# Side-chain swaps in an antibody Fv against a DUF4431 protein

The target is a DUF4431 domain-containing protein from Enterobacteriaceae.

Target sequence (residues written without a prefix): MKKIIYLLLLASFHTFAMGENIYDYKNLIGYTVIAVSKIDGNFDGCDYRKPIVLENDMVLRCSSLDFGYAYYPMVVVLSKDMGKGYSIKTIIDNKVYDMEPILKSNKRH

Starting Fv (heavy chain H:, light chain L:, each numbered sequentially): VH: QVQLVESGPGLVQPSQSLSITCTVSGFSLTTSMIHWVRQSPGKGLEWLGVIAKQGDTLYNAAFISRLSITKDNSKSQVFFKMNSLQPNDTAVYYCDRRDYGFPADDYWGQGTLVTVSA VL: DVLMTQSPLSLPVSLGDQASISCRSSQTLEDEYGDILLEWYLQKPGQSPKLLIYKNSNRFYGVPDRFSGSGSGTDFTLKISRVEAEDLGVYYCFQIYKSPETFGGGTKLEIK

Here is the predicted structure of the unmutated complex.
């Protein structure tokens, strides 16, 4: 809890320009950080068709369309218990992305 | 209560532009994607495009040359504009809130009929 | 574009019957992690379409458990175990795997 607020304040200082990130971070109220990891490569924004794979073996799918770009970015993964499942959000390069988890499974070749 | 309402011109002459406004209530356009779908006797249901939470758009390639989707978050309105209408563009046009995250949601407007004169 | 072919075009049933609606895609809708990016919609007369099933097999909120989706690869089925009067209308499959998203042509469920 306190680390989430502290982390969000630090991220805001790093990218603070005319308050543009404040509205994204308001959407994080009630979320808990459950992982901090990285993408090993380019993140080309969100498309609700494509999964993203984190170095900690977590696999997420974007649940919305969000254009962006980040090179080898850190990823903060957050969740909120909704009763019948979890709402997942990530912070990537100071932008909040909506996600859903992909259940851990073997990748097919 | 979540609601979407399409408002359009009803009748359009060939080669003219179509403008439809989707007015939403019960949620913020900053938290949801809005899709546009039309339904016609000849082609059934067709997905036309989507405007995302931050305003990014993706269009069906068949329509990209003549379609523009924009929004005004403060007015809770999404604007659909399509140029160069022809009679086969006659359809019911819908706006739809559909996000693919959890919890799943799906909310449609009632649709607005647009007739392009033959 | 991914072509979505539904069969039958019309499905007359008696109340209480099982109904089975087929949807075929021109390419796989299954990603490398086993998620199937297929949805089912019901459009009742005079209404907009409503989501029934997402990711092939997950019932949307409020959808009765007599509805089930199944299939894999390019061949998908919606089943209704016991048809009720409120189930009548046109059923559409819809893929979100590849842009542009595409609908099937619809299957009309109607009383004999």

All structures and changes in binding described here are computational predictions, and none has been checked by experiment.

## Variant 1

H:T57Y + L:D31Q is predicted to be neutral. In CDR-L1, L:Asp31 forms a salt bridge with target Arg61, whereas the uncharged glutamine hydrogen-bonds to the Arg49 backbone, and L:Leu37 gains contact with Arg49. These changes may offset each other. Position H:57 in CDR-H2 only grazes Leu65 and Phe67 with either side chain. The starting design remains the running best.

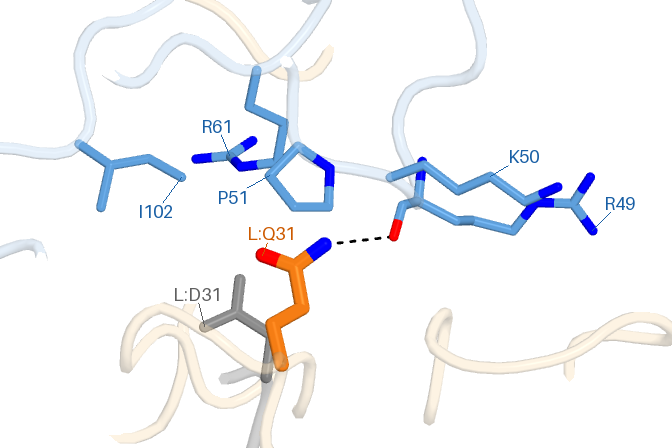
L:D31Q near Arg49 and Arg61, with the old side chain in gray, the new one in orange and target residues in blue. Here and below, any dashes link polar atoms that lie close in one sampled model; the text counts only contacts that most of the models share.

## Variant 2

H:D56F + H:G101I ranks far lower. In the running best, H:Asp56 of CDR-H2 lies against Phe67 and hydrogen-bonds to its backbone, while H:Gly101 of CDR-H3 brushes Ser63 and Glu100. The variant cannot be placed reliably on the target, so its contacts are unknown. One possibility is that branched isoleucine cannot adopt the shape, or fit the space, that glycine allows.

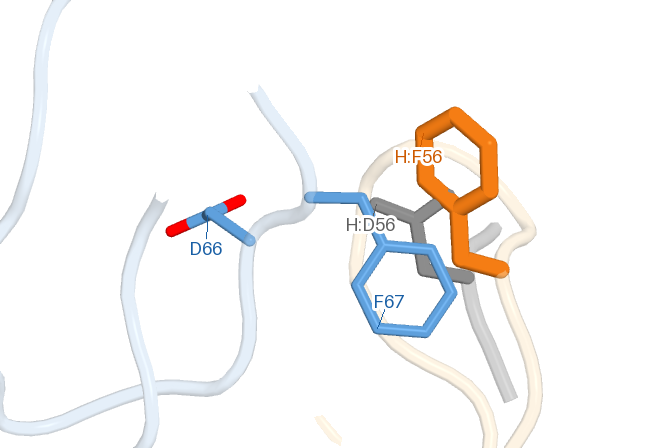
H:D56F beside Asp66 and Phe67, with the variant overlaid on the earlier design's pose.

## Variant 3

H:D56V + L:D35I leaves the ranking about the same. Valine removes a negative charge from beside Asp66 and rests against Leu65, Asp66 and Phe67, but gives up the backbone hydrogen bond. In CDR-L1, isoleucine trades the salt bridge between L:Asp35 and Arg61 for nonpolar contact with Ile102. Gains and losses plausibly cancel, and neither swap is kept.

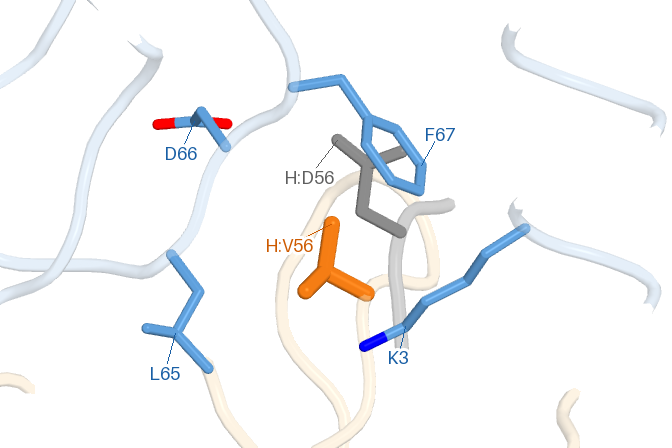
H:D56V with target Leu65, Asp66 and Phe67.

## Variant 4

No clear change is predicted for H:D56F + L:Y33W + L:K98E + L:E101D. In CDR-L1, tryptophan covers the same nonpolar patch as L:Tyr33 (Pro51, Val53, Val59 and Ile102) and also reaches Lys107. In CDR-L3, aspartate preserves the hydrogen bond to Tyr48 and salt bridge to Arg49 made by L:Glu101, while L:98 stays peripheral.

H:Phe56 keeps contact with Phe67. Its tolerance here points toward H:G101I as the likelier problem in variant 2. The running best is unchanged.

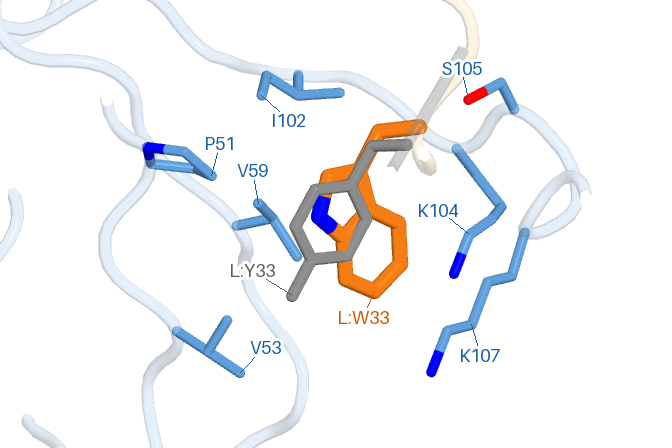
L:Y33W among Pro51, Val53, Val59, Ile102 and Lys107.

## Variant 5

H:V50Y + L:E101Q is expected to hurt greatly, and no dependable complex emerges. H:Val50 of CDR-H2 sits at the edge of contact with Tyr48 and Leu65, where a tyrosine ring may be too bulky. Glutamine also lacks the charge that pairs L:Glu101 with Arg49. Either swap could be responsible.

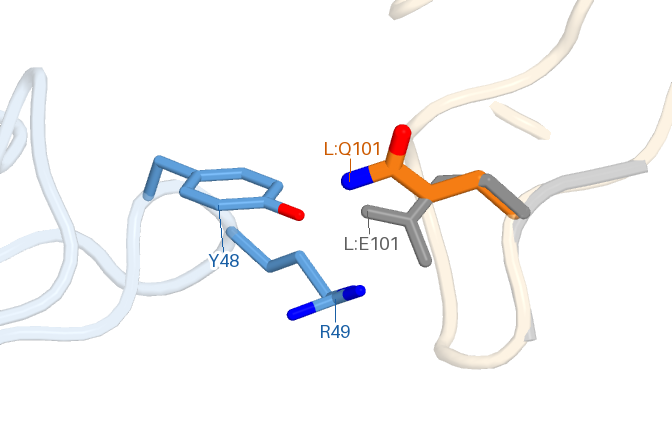
L:E101Q near Tyr48 and Arg49, superimposed on the earlier design's pose.

## Variant 6

H:D56R + L:S99L ranks level with the running best. Arginine keeps contact with Phe67, replaces the acid next to Asp66, forms a salt bridge with Asp47 and hydrogen-bonds to the Cys46 backbone instead of that of Phe67. In CDR-L3, serine only skims Arg49, whereas leucine leans on Tyr48. These attractive contacts do not explain the lack of gain, and the pair is not retained.

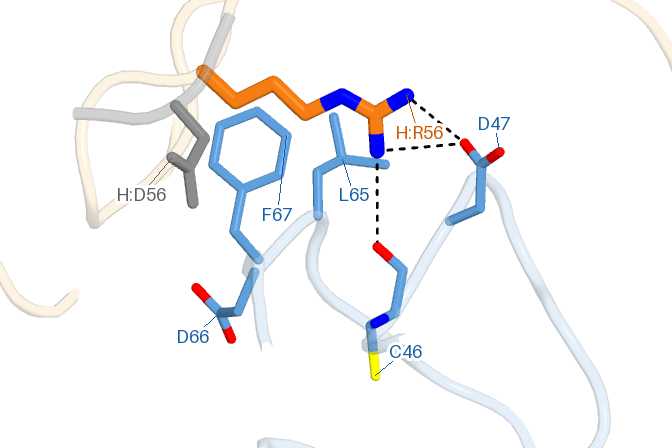
H:D56R with Cys46, Asp47, Asp66 and Phe67.

## Variant 7

H:Q54R + H:D99N is predicted to be beneficial. H:Gln54 of CDR-H2 scarcely reaches the target, but arginine forms salt bridges with Asp24 and Asp66 and hydrogen-bonds to the Val96 backbone. It also lies along Lys95, whose like charge the two acids probably outweigh.

In CDR-H3, H:Asp99 has only faint contact with Ser63, and asparagine has no stable partner. The contacts suggest that arginine drives the gain, although the swaps are not tested separately. Both enter the running best.

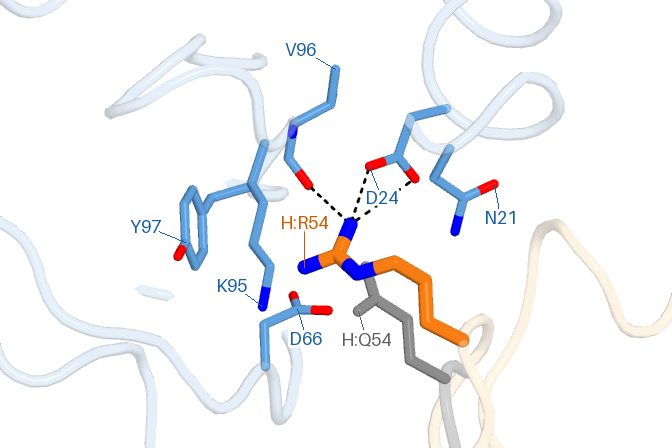
H:Q54R among Asp24, Asp66, Lys95 and Val96.

## Variant 8

H:R54E + H:G101R + L:Y97F + L:S99N is predicted to be strongly deleterious, with no trustworthy placement on the target. Glutamate would face Asp24 and Asp66, turning attraction into repulsion. The variant also puts a large residue at H:Gly101 and alters two CDR-L3 residues near Tyr48, so charge reversal is only one plausible cause.

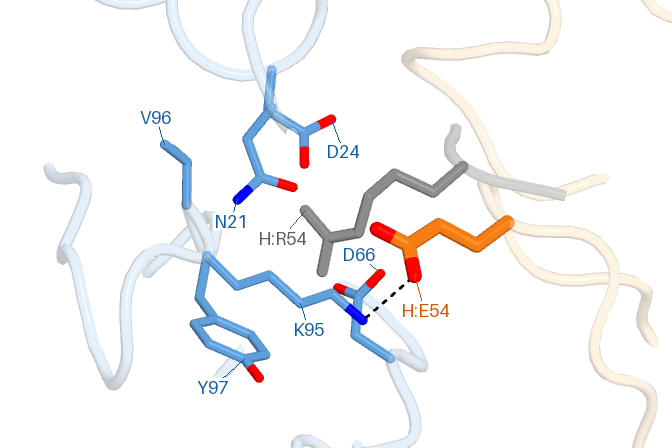
H:R54E with Asp24, Asp66, Lys95 and Val96.

## Variant 9

H:F102T + L:Y33Q ranks far below the running best. H:Phe102 of CDR-H3 lies across Met82, Lys84, Gly85 and Tyr86, and L:Tyr33 covers Pro51, Val59 and Ile102. The new contacts cannot be modelled with confidence, but replacing both rings with smaller polar groups probably strips packing from two separate patches.

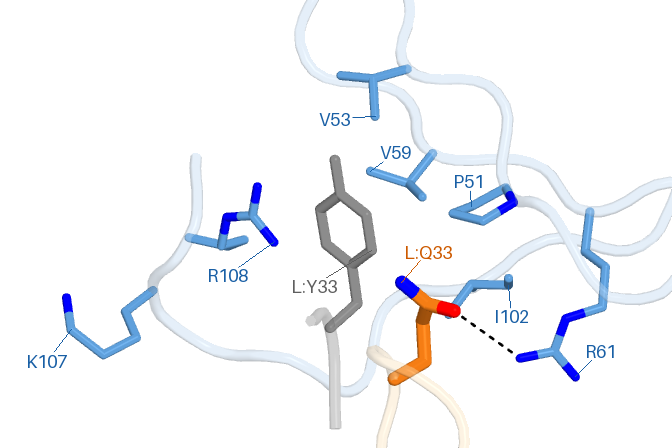
L:Y33Q near Pro51, Val53, Val59 and Ile102.

## Variant 10

H:F102T + L:D35K is expected to hurt. Threonine loses the phenylalanine's broad packing and just grazes Pro101. Lysine at L:35 still touches Arg61, but places a positive charge where aspartate makes a salt bridge. The binder shifts, with L:Tyr33 exchanging Ile102 for Val53. Lost packing and lost charge pairing may both contribute.

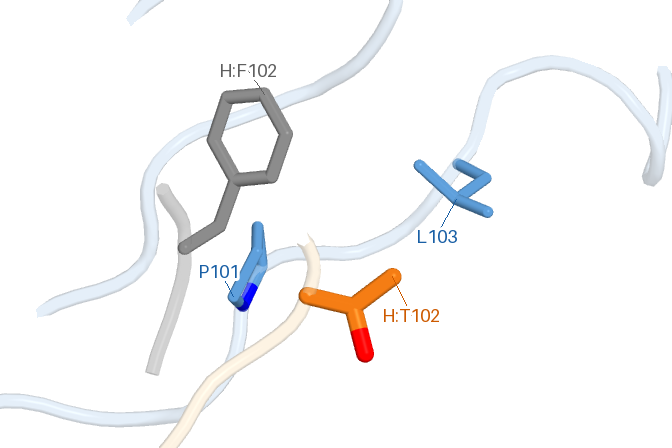
H:F102T near Pro101 and Leu103, with the old binder overlaid on the new pose.

## Variant 11

L:S99E + L:E101T ranks higher. In the running best, L:Ser99 rests against Tyr48, and L:Glu101 no longer holds its original contacts. The new L:Glu99 keeps that packing, hydrogen-bonds to Tyr48 and forms a salt bridge with Arg49, while L:Thr101 only brushes them. In effect, the acid moves along CDR-L3 to a position from which it appears to engage this pair more readily. Both swaps are carried forward.

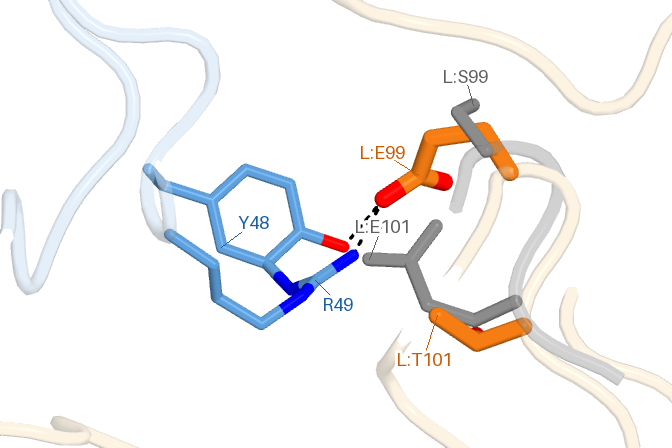
L:S99E + L:E101T beside Tyr48 and Arg49.

## Variant 12

A large loss is predicted for H:M33Y + L:E30Y. H:Met33 of CDR-H1 fits against Tyr48 and Ser64. Tyrosine keeps Ser64 and hydrogen-bonds to Asp66 and Asp98, but loses Tyr48. Elsewhere, H:Ala52 leaves Leu65, H:Lys53 loses its salt bridge to Asp66, and L:Ile96 loses its backbone hydrogen bond to Arg49.

Since L:30 in CDR-L1 hardly meets the target in either form, the likelier explanation is that a rigid ring disturbs a region that flexible methionine fits.

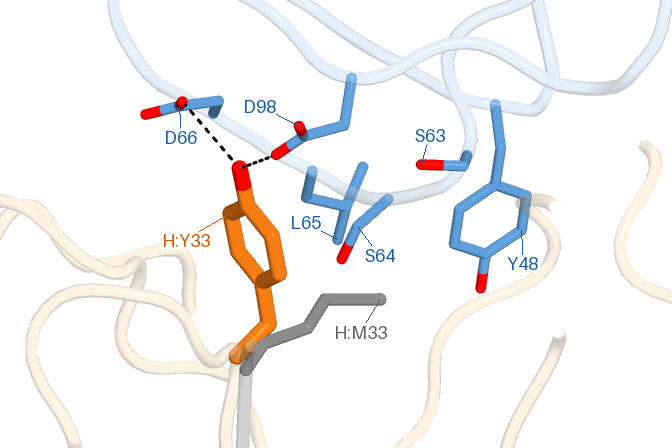
H:M33Y among Tyr48, Ser64, Asp66 and Asp98.

## Variant 13

H:R54N + H:D56V + H:F102K + L:I96V ranks much lower and yields no credible pose. Asparagine cannot reproduce the salt bridges from H:Arg54 to Asp24 and Asp66, and lysine would bring a positive charge toward Lys84 in place of a ring. Those losses seem more serious than the previously tolerated H:D56V, although trimming L:Ile96 of CDR-L3 beside Arg49 may also matter.

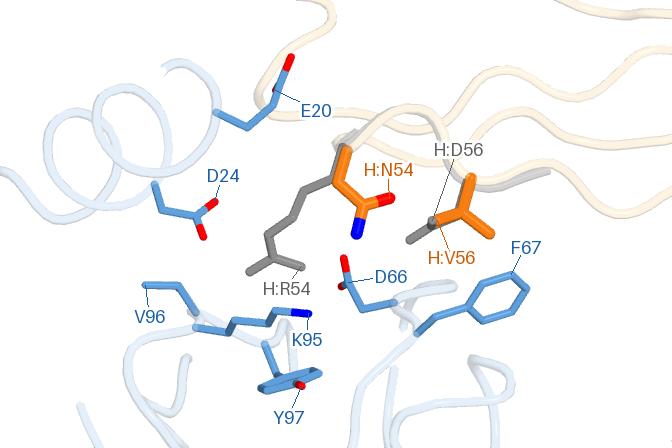
H:R54N + H:D56V near Asp24, Asp66 and Phe67, overlaid on the earlier design's pose.

## Variant 14

H:A52D + H:Y100V + H:F102G + L:I96T is expected to hurt severely. CDR-H3 loses two rings: H:Tyr100, which contacts Tyr48 and Ser63, and H:Phe102, which covers the Met82 loop. In CDR-H2, an acid replaces alanine against nonpolar Leu65, and L:96 becomes smaller and polar beside Arg49. The resulting pose is uncertain, so widespread loss of packing remains an inference.

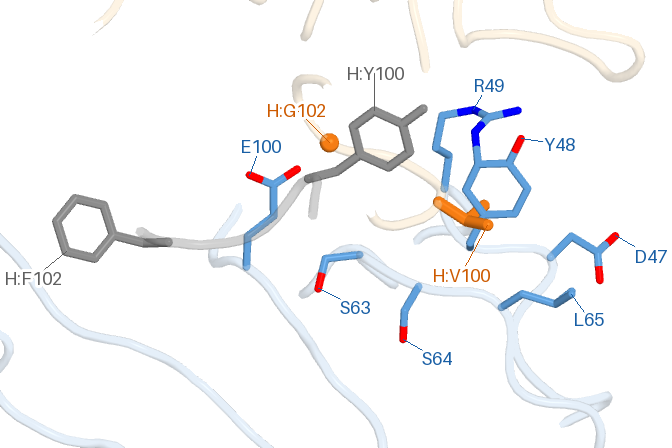
H:F102G + H:Y100V with Tyr48, Ser63 and Glu100, superimposed on the earlier design's pose.

## Variant 15

The prediction for H:R54Q + H:F102K + L:E99N + L:T101E is strongly deleterious. The swaps remove the charges that pair H:Arg54 with Asp24 and Asp66 and L:Glu99 with Arg49, along with the H:Phe102 ring. Restoring L:Glu101 evidently does not compensate. Without a reliable complex, the damage cannot be apportioned.

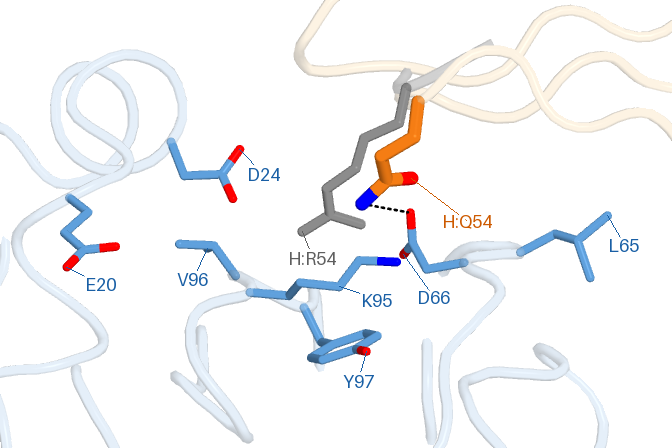
H:R54Q near Glu20, Asp24, Asp66 and Val96.

## Variant 16

H:Y100L + H:F102Y ranks lower. Leucine keeps contact with Tyr48 but loses Ser63. Tyrosine at H:102 touches Gly85 and hydrogen-bonds to the Lys84 backbone, yet gives up packing against Met82, Lys84 and Tyr86 and a backbone hydrogen bond to Ser87. New hydrogen bonds between CDR-L1 and Arg108 apparently cannot make up for the thinner CDR-H3 packing.

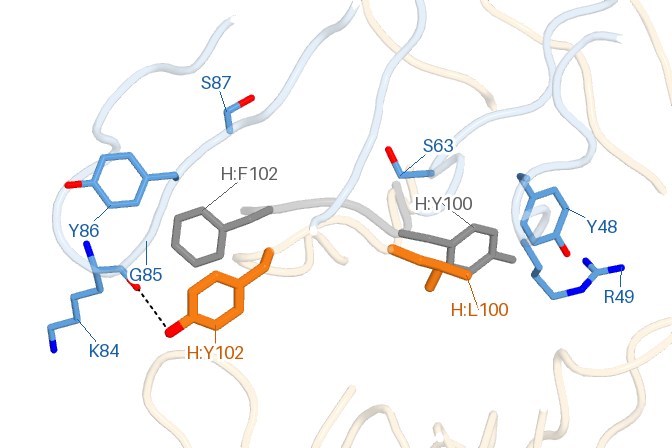
H:F102Y + H:Y100L with Tyr48, Ser63, Lys84 and Gly85.

## Variant 17

H:H35W + L:Y33M + L:Y97P + L:T101E is expected to help. H:His35 of CDR-H1 hardly reaches Tyr48, whereas the larger tryptophan both presses against it and hydrogen-bonds to it. Unlike threonine, the restored L:Glu101 hydrogen-bonds to Tyr48 and joins L:Glu99 in pairing with Arg49.

L:Met33 keeps Pro51 and Val59 and gains Val53 while losing Ile102 and Lys107. In CDR-L3, proline drops the faint contact of L:Tyr97 with Arg49. The pose also shifts, bringing H:Val50 against Leu65. Fuller engagement of Tyr48 and Arg49 is a reasonable explanation, but no swap is isolated. All four join the running best.

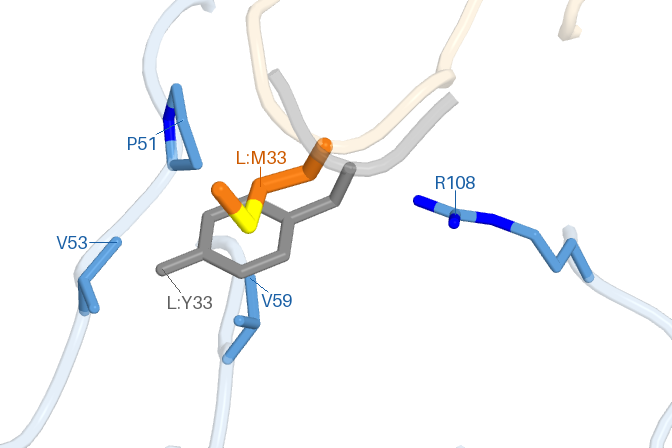
L:Y33M beside Pro51, Val53 and Val59, with the old binder overlaid on the new pose.

## Variant 18

L:D35I + L:E99N falls far down the ranking. Isoleucine abandons the salt bridge with Arg61 for contact with Ile102, and asparagine only skims Arg49, where glutamate forms another salt bridge. H:Leu58 also loses Leu65 and Phe67. Because L:D35I is tolerated in variant 3, suspicion falls on L:E99N or on losing both bridges together, though the backgrounds differ. Neither swap is kept.

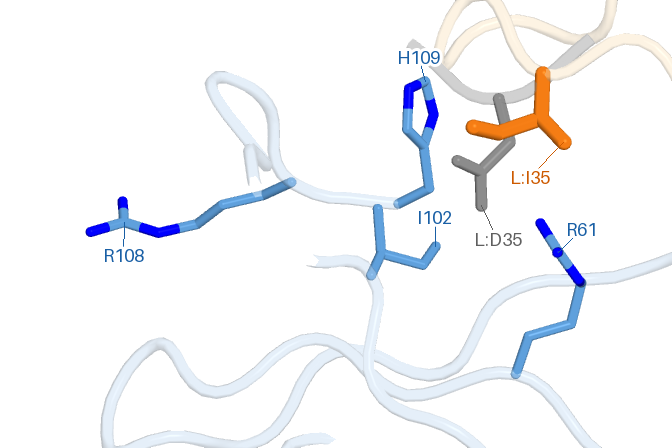
L:D35I near Arg61 and Ile102.

## What the predictions favor

The overall best is variant 17, which ranks far above the start and has a moderately confident predicted interface. It carries H:H35W + H:Q54R + H:D99N + L:Y33M + L:Y97P + L:S99E.

Final sequence: VH: QVQLVESGPGLVQPSQSLSITCTVSGFSLTTSMIWWVRQSPGKGLEWLGVIAKRGDTLYNAAFISRLSITKDNSKSQVFFKMNSLQPNDTAVYYCDRRNYGFPADDYWGQGTLVTVSA VL: DVLMTQSPLSLPVSLGDQASISCRSSQTLEDEMGDILLEWYLQKPGQSPKLLIYKNSNRFYGVPDRFSGSGSGTDFTLKISRVEAEDLGVYYCFQIPKEPETFGGGTKLEIK

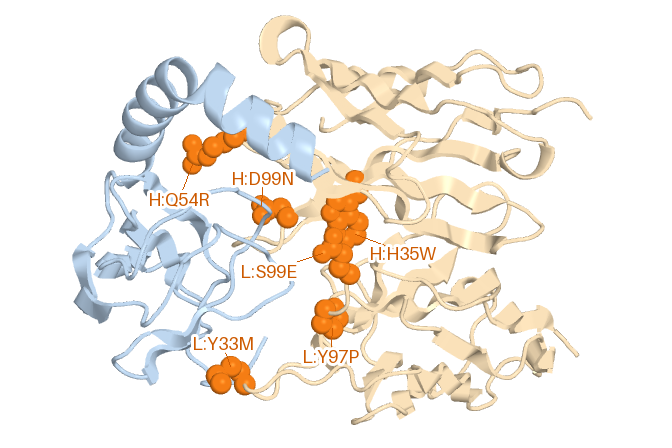
The whole final complex, with the target in pale blue, the binder in pale orange and side chains that differ from the start as orange spheres.

The predictions favor surrounding target Tyr48 with large, mostly nonpolar side chains: H:Met33, H:Trp35, H:Tyr100 and L:Ile96. Around this core they favor complementary charges. L:Glu99 and L:Glu101 meet Arg49, L:Asp31 and L:Asp35 meet Arg61, and H:Lys53 and H:Arg54 together face Glu20, Asp24, Asp66 and Asp98.

At the flanks, they favor phenylalanine at H:102 against Met82, since every variant replacing it ranks lower, though always alongside other swaps. Position L:33 accepts tyrosine, tryptophan or methionine over Pro51, Val53 and Val59. H:56 tolerates varied chemistry without evident gain.

The predictions argue against removing the positive charge at H:54, shrinking the CDR-H3 rings, or dropping the acids at L:35 and L:99 together. They also suggest avoiding tyrosine at H:33 or H:50 and bulky replacements for H:Gly101, although each of these lessons comes from combined swaps.